# Substitutions in a minibinder against a Deinococcus HIT domain-containing protein

The target was a HIT domain-containing protein from Deinococcus.

Target sequence: MSGCIFCQIVAGDAPASMVAGNELAVAFLDIGAFTRGHTLVVPRRHAVTFTDLTPEEAAAMTALAQEVARAIQSSEVRGEGFNLWMANGAAAGQDVFHAHLHVFPRHAEDGVSVAVDALSPTRAELDEVAAGLRRALEPA

Starting minibinder sequence: GEKVRIEMRFRGETLELFATFLELLAIYREAIEEVAREFGVEDSPLAAKYRRIARNLKSEFEEGFMDDEEAAREADAIYNRFVREVR

All structures and effects on binding were computed, and none was measured experimentally.

## 1. Variant N56Y

The first substitution, N56Y, was predicted to leave binding about the same. In helix 2 of the binder, Asn56 had hydrogen-bonded to the backbone of target Asp95 and rested against target Phe97. Tyrosine gave up that bond and lay against target Val96 and Phe97, so added nonpolar contact may have offset the polar loss. The starting design remained the parent sequence.

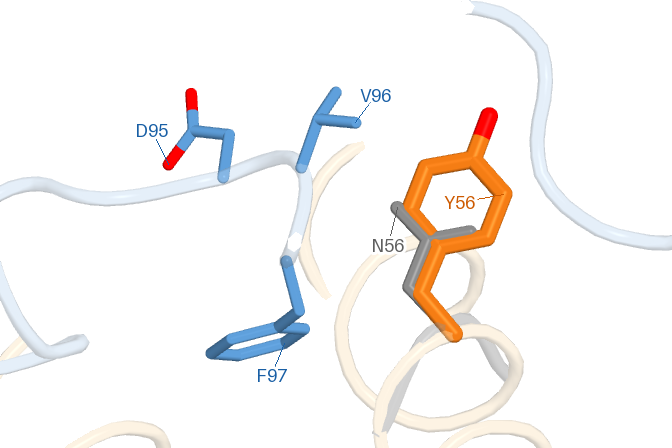
N56Y is shown with target Asp95, Val96 and Phe97, the old side chain in gray, the new one in orange and the target residues in blue. Dashes in these pictures mark polar contacts in a single prediction; the text counts only contacts that most of the models share.

## 2. Variant L57Q+E63M

With L57Q+E63M in place, predicted binding was far worse than for the parent sequence, which was kept. Both positions lay in helix 2, where binder Leu57 had grazed target Phe97 and binder Glu63 had just reached target Met1. The variant could not be placed reliably on the target. A polar glutamine may have been a poor neighbour for the phenyl ring, but the two effects could not be separated.

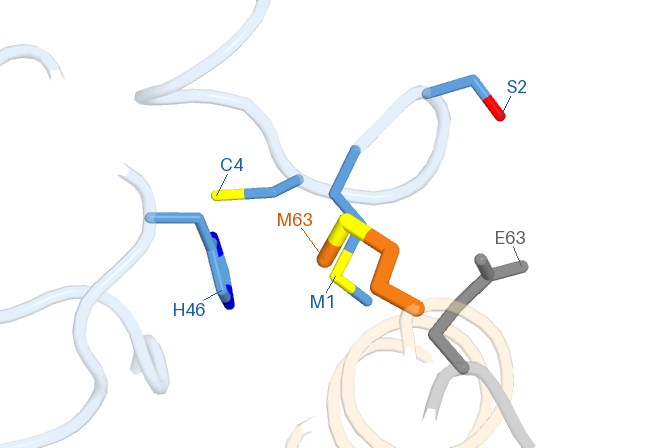
E63M is overlaid on the parent's pose beside target Met1, Ser2, Cys4 and His46.

## 3. Variant E7R+F61Y

With E7R+F61Y applied, modelled binding was enhanced. Neither binder position 7, in strand 1, nor position 61, in helix 2, touched the target consistently before or after, so the contacts did not explain the gain. The charge reversal or the added hydroxyl may have acted indirectly. Both substitutions entered the parent sequence.

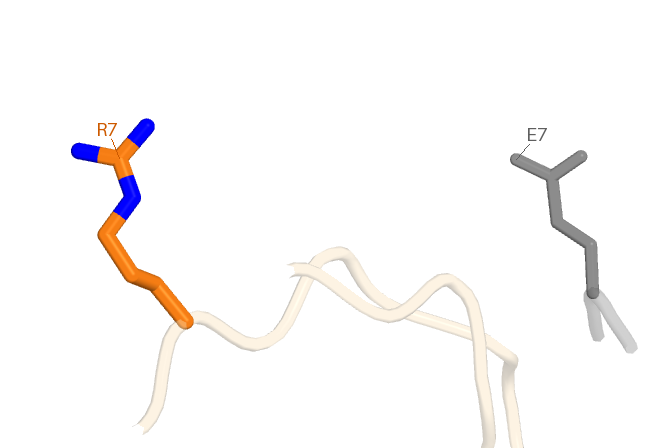
E7R is shown with the old binder overlaid on the new pose and no target residue near enough to draw.

## 4. Variant L57A

L57A was predicted to worsen binding greatly and was discarded. Binder Leu57 had packed against target Phe97 from helix 2, and with alanine no dependable binding arrangement emerged. Trimming the side chain to a methyl group probably removed hydrophobic support for the ring.

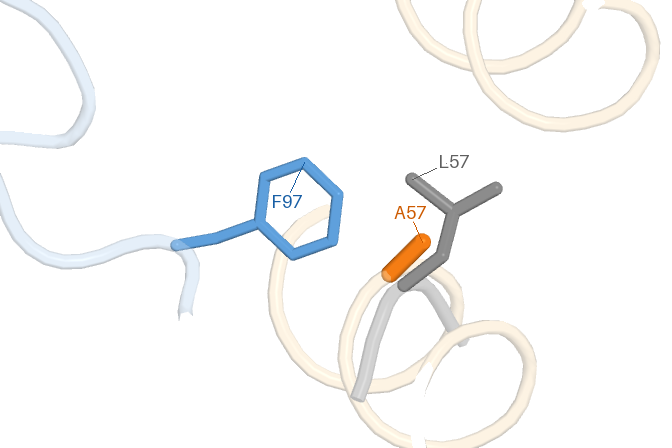
L57A is shown beside target Phe97.

## 5. Variant N56F+I78V

With N56F+I78V in place, the target was engaged far less well in the prediction, and neither substitution was kept. Binder Asn56 had bonded to the backbone of target Asp95 and touched Phe97, while binder Ile78, in helix 3, had brushed target Ala90 and Phe97. The variant's own contacts were uncertain. Loss of the hydrogen bond alone seemed an insufficient explanation, since N56Y had shed it without evident cost.

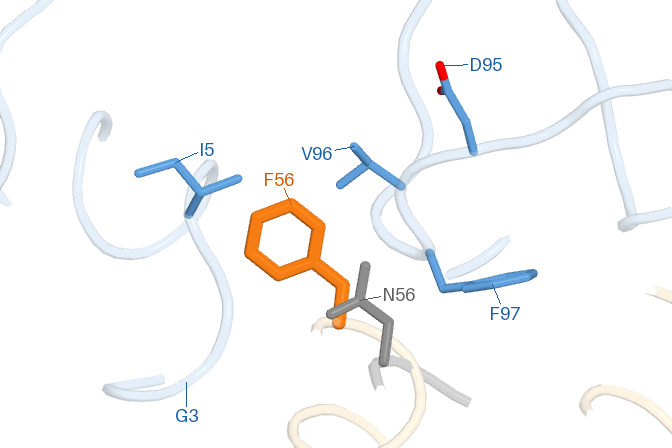
N56F is shown among target Gly3, Ile5, Asp95, Val96 and Phe97.

## 6. Variant I53K+E63P

With I53K+E63P applied, computed binding fell sharply, and the parent sequence stood. From helix 2, binder Ile53 had lain against target Asp95 and Phe97, and binder Glu63 against target Met1. No trustworthy complex was obtained for the variant. Lysine may have brought charge into a nonpolar contact, and proline, which lacks a backbone amide hydrogen, may have distorted the helix end.

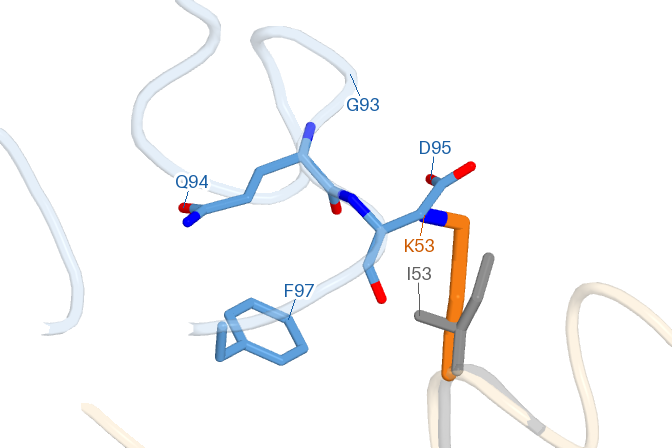
I53K is overlaid on the parent's pose near target Gly93, Gln94, Asp95 and Phe97.

## 7. Variant I53H

I53H was predicted to weaken binding severely and was dropped. Whereas binder Ile53 had fitted against target Asp95 and Phe97, the histidine variant had no well-defined position on the target. Together with the lysine variant, this suggested that the site needed aliphatic packing more than a polar partner for the aspartate.

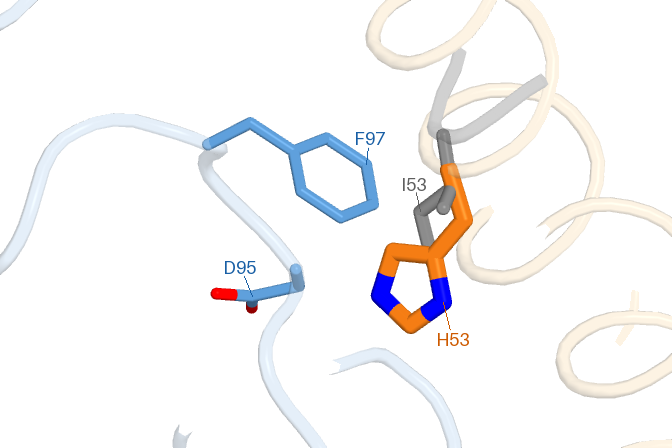
I53H is shown with target Asp95 and Phe97.

## 8. Variant F65R+R81F

With F65R+R81F in place, modelled engagement was far poorer than for the parent sequence, which was retained. Phe65, in a binder loop, had touched target Met1 and His46. Arg81, in binder helix 3, had hydrogen-bonded to the backbone of target Ala90 and Gln94, lain against Gly93 and formed a salt bridge with Asp95. Phenylalanine could supply none of those polar interactions, a plausible cause of the decline, although the new complex was uncertain and F65R may have contributed.

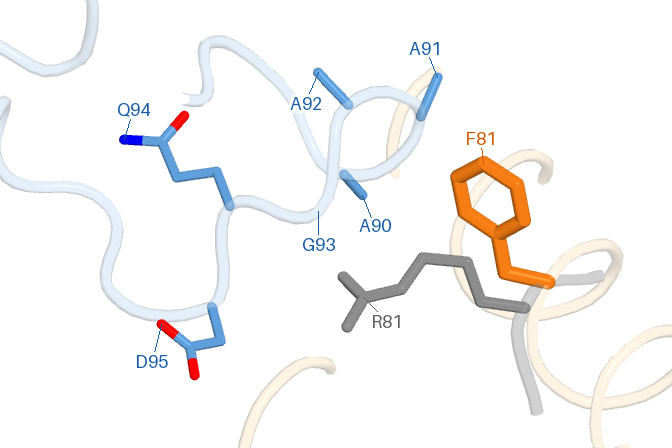
R81F is shown beside the target stretch from Ala90 to Asp95.

## 9. Variant A77I

With A77I applied, binding was expected to be much reduced, and the substitution was rejected. In helix 3, binder Ala77 had sat against target Ala90 and Ala91. The isoleucine variant could not be positioned with confidence. Its bulkier, β-branched side chain probably hindered the close approach that facing alanines allow.

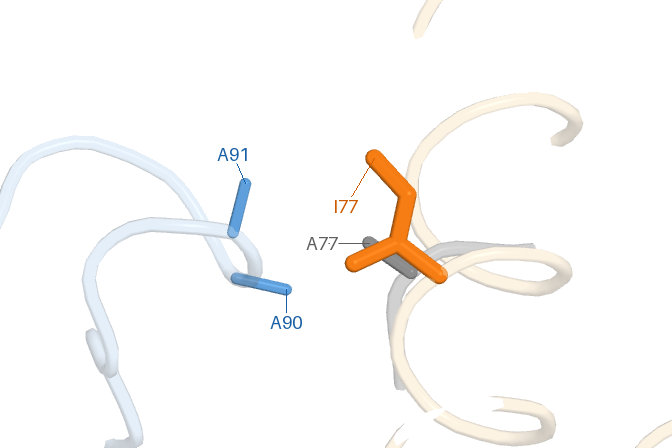
A77I is shown opposite target Ala90 and Ala91.

## 10. Variant E60T

E60T was predicted to improve binding. In helix 2, binder Glu60 had hydrogen-bonded to target His46 and touched Met1 and Phe97, whereas threonine kept only the Phe97 contact. Nearby, however, binder Ser59 now met target Gly3, and binder Glu63 gained hydrogen bonds to target Ser2 and the Gly3 backbone. The shorter side chain may have let the helix settle against the target's amino terminus, more than repaying the lost bond. Thr60 joined the parent sequence.

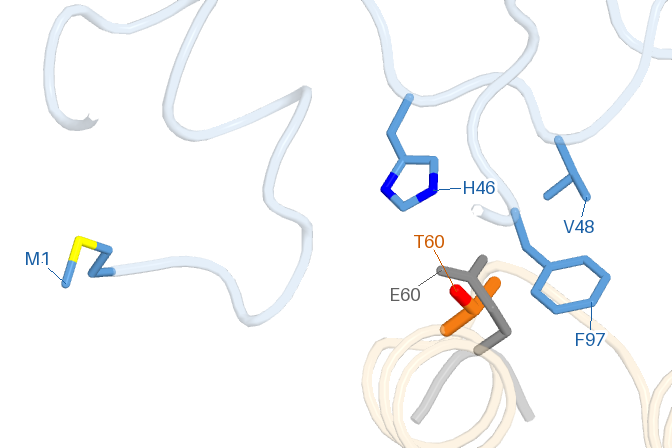
E60T is shown with target Met1, His46, Val48 and Phe97.

## 11. Variant E74Q

With E74Q in place, the target was predicted to be engaged about as well as by the parent sequence. In helix 3, binder Glu74 had hydrogen-bonded to the backbone of target Ala90 and contacted Gly89 and Phe97. The similarly sized glutamine preserved all but the Gly89 contact, suggesting that the negative charge was dispensable. The parent sequence was unchanged.

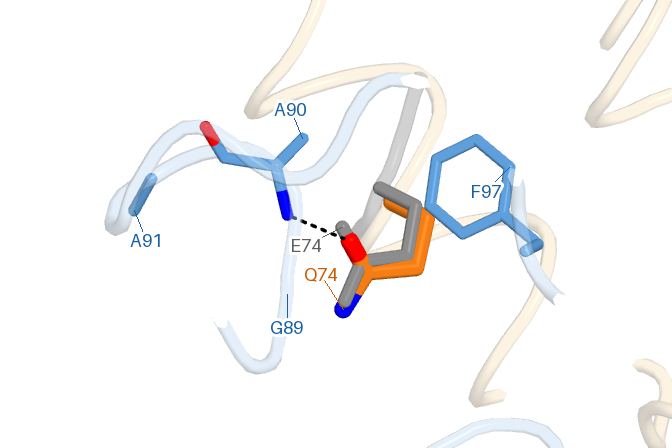
E74Q is shown near target Gly89, Ala90, Ala91 and Phe97.

## 12. Variant F65Y+R81N

With F65Y+R81N applied, computed binding was reduced, and the pair was set aside. Binder Tyr65 rested on target His46 as phenylalanine had. Binder Asn81 still bonded to the backbone of target Ala90 but lost the Gln94 bond, the Gly93 contact and the Asp95 salt bridge. This pointed to a need for arginine's reach and charge, though R81N was not examined alone.

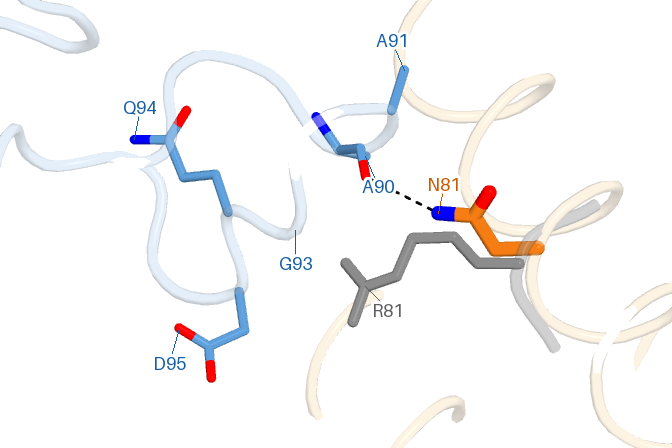
R81N is shown with target Ala90, Ala91, Gly93, Gln94 and Asp95.

## 13. Variant L57F+E63K

L57F+E63K made predicted binding far worse and was not adopted. Binder Phe57 still met target Phe97, but binder Lys63 touched target Met1 in place of glutamate's hydrogen bonds to Ser2 and Gly3. Binder Asn56 moved its backbone bond from target Asp95 to Phe97 and picked up Val96, while binder Ile53 and Ala77 lost contact with target Phe97 and Ala91, respectively. The larger ring, the charge reversal or both had apparently shifted the interface.

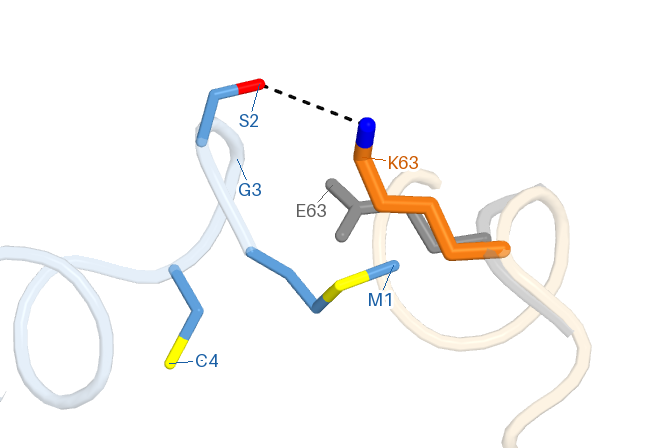
E63K is shown beside target Met1, Ser2, Gly3 and Cys4.

## 14. Variant E74Q+A75L

With E74Q+A75L applied, modelled binding was enhanced, and both helix 3 substitutions were carried forward. Binder Gln74 again kept the bond to the target Ala90 backbone and the contact with Phe97. Because E74Q alone had been neutral in the same parent sequence, the gain appeared to depend on A75L, by itself or with the glutamine. Binder position 75 had no persistent target contact as alanine or leucine, so the mechanism was unclear, though better packing within the binder was a possibility.

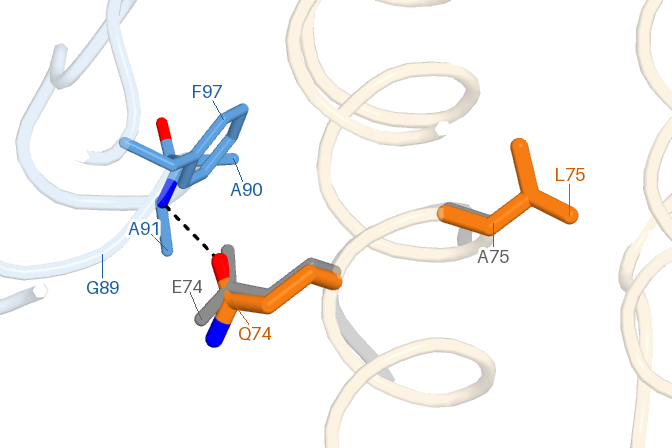
E74Q+A75L is shown with target Gly89, Ala90, Ala91 and Phe97.

## 15. Variant I78V

With I78V in place, predicted engagement roughly matched that of the parent sequence, which was kept. Binder Ile78 had contacted target Phe97, and the smaller valine touched target Ala90 instead, apparently an even exchange. This cast suspicion on N56F in the earlier N56F+I78V variant, although the parent sequence had since changed.

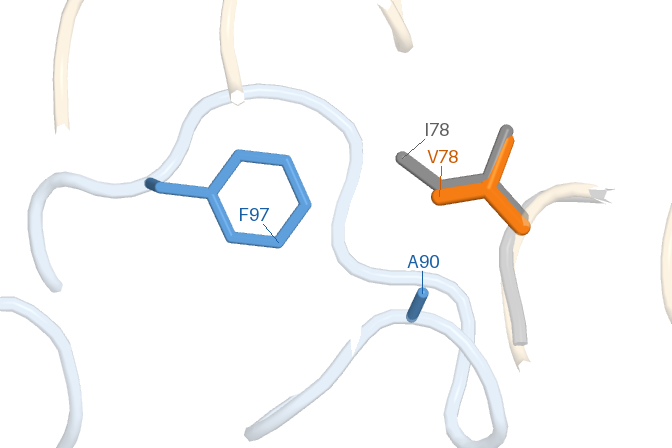
I78V is shown near target Ala90 and Phe97.

## 16. Variant A77L+R84G

With A77L+R84G applied, binding was expected to weaken, and neither helix 3 substitution was retained. Binder Ala77 had only skimmed target Ala90 and Ala91 in this parent. Leucine packed against Ala91, and binder Arg81 lost its bond to the target Gln94 backbone. Added bulk may have displaced the helix, as suspected for A77I. However, glycine also removed binder Arg84's faint contact with target Ala91 and could have loosened the helix.

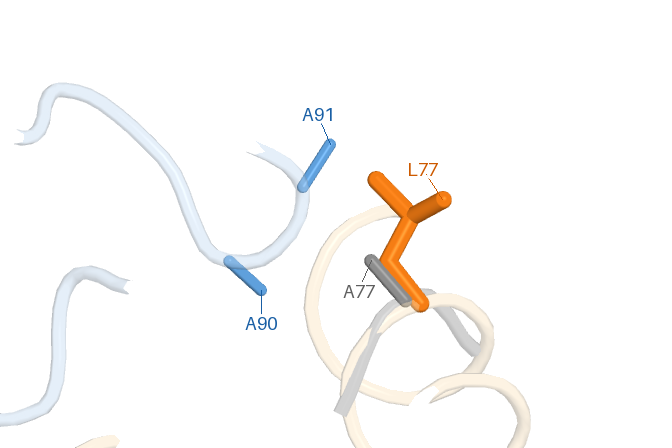
A77L is shown opposite target Ala90 and Ala91.

## 17. Variant R29E

R29E was predicted to leave binding essentially alone and was not taken up. Binder position 29, in helix 1, made no lasting contact with the target as arginine or glutamate, which probably explained why reversing its charge mattered little.

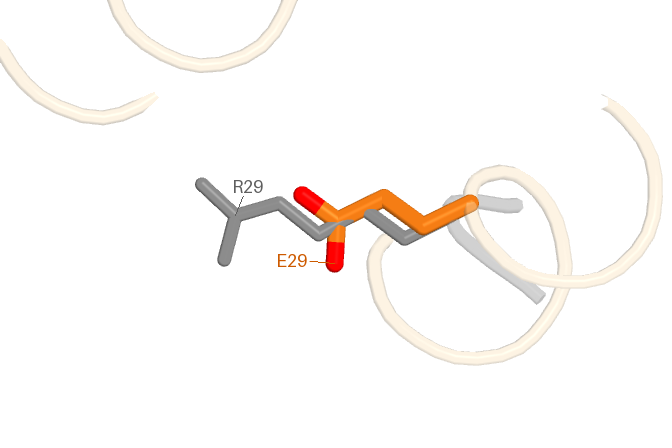
R29E is shown with no target residue near enough to draw.

## What the predictions favored

The best design was variant 14, which carried E7R+E60T+F61Y+E74Q+A75L and was predicted to bind far better than the starting design, with a confidently modelled interface.

Final sequence: GEKVRIRMRFRGETLELFATFLELLAIYREAIEEVAREFGVEDSPLAAKYRRIARNLKSTYEEGFMDDEEAARQLDAIYNRFVREVR

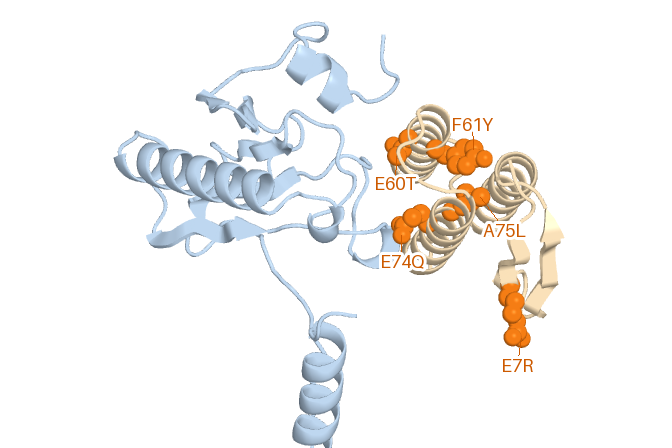
The whole final complex is shown with the target in pale blue, the binder in pale orange and the side chains that differ from the start as orange spheres.

The predictions favored a largely nonpolar cradle for target Phe97, formed by binder Ile53, Leu57, Thr60, Met66, Gln74 and Ile78. Sizeable aliphatic side chains appeared to suit positions 53 and 57, since every variant that altered either fared far worse. Threonine was preferred to glutamate at position 60, whereas position 74 accepted glutamate or glutamine, 78 isoleucine or valine, and 56 asparagine or tyrosine.

Around this core, the favored binder used a long, positive Arg81 to reach target Asp95 and the nearby backbone, an acidic Glu63 to bond with target Ser2 and Gly3, and an aromatic Phe65 against target His46. These three positions were changed only in paired substitutions, so their individual importance remained an inference. Arg7, Tyr61 and Leu75 of the binder arrived with predicted gains despite lacking steady target contacts.

The predictions argued against polar replacements at binder positions 53 and 57, truncation of Leu57, bulk in place of Ala77, and loss of the polar interactions made by Glu63 and Arg81.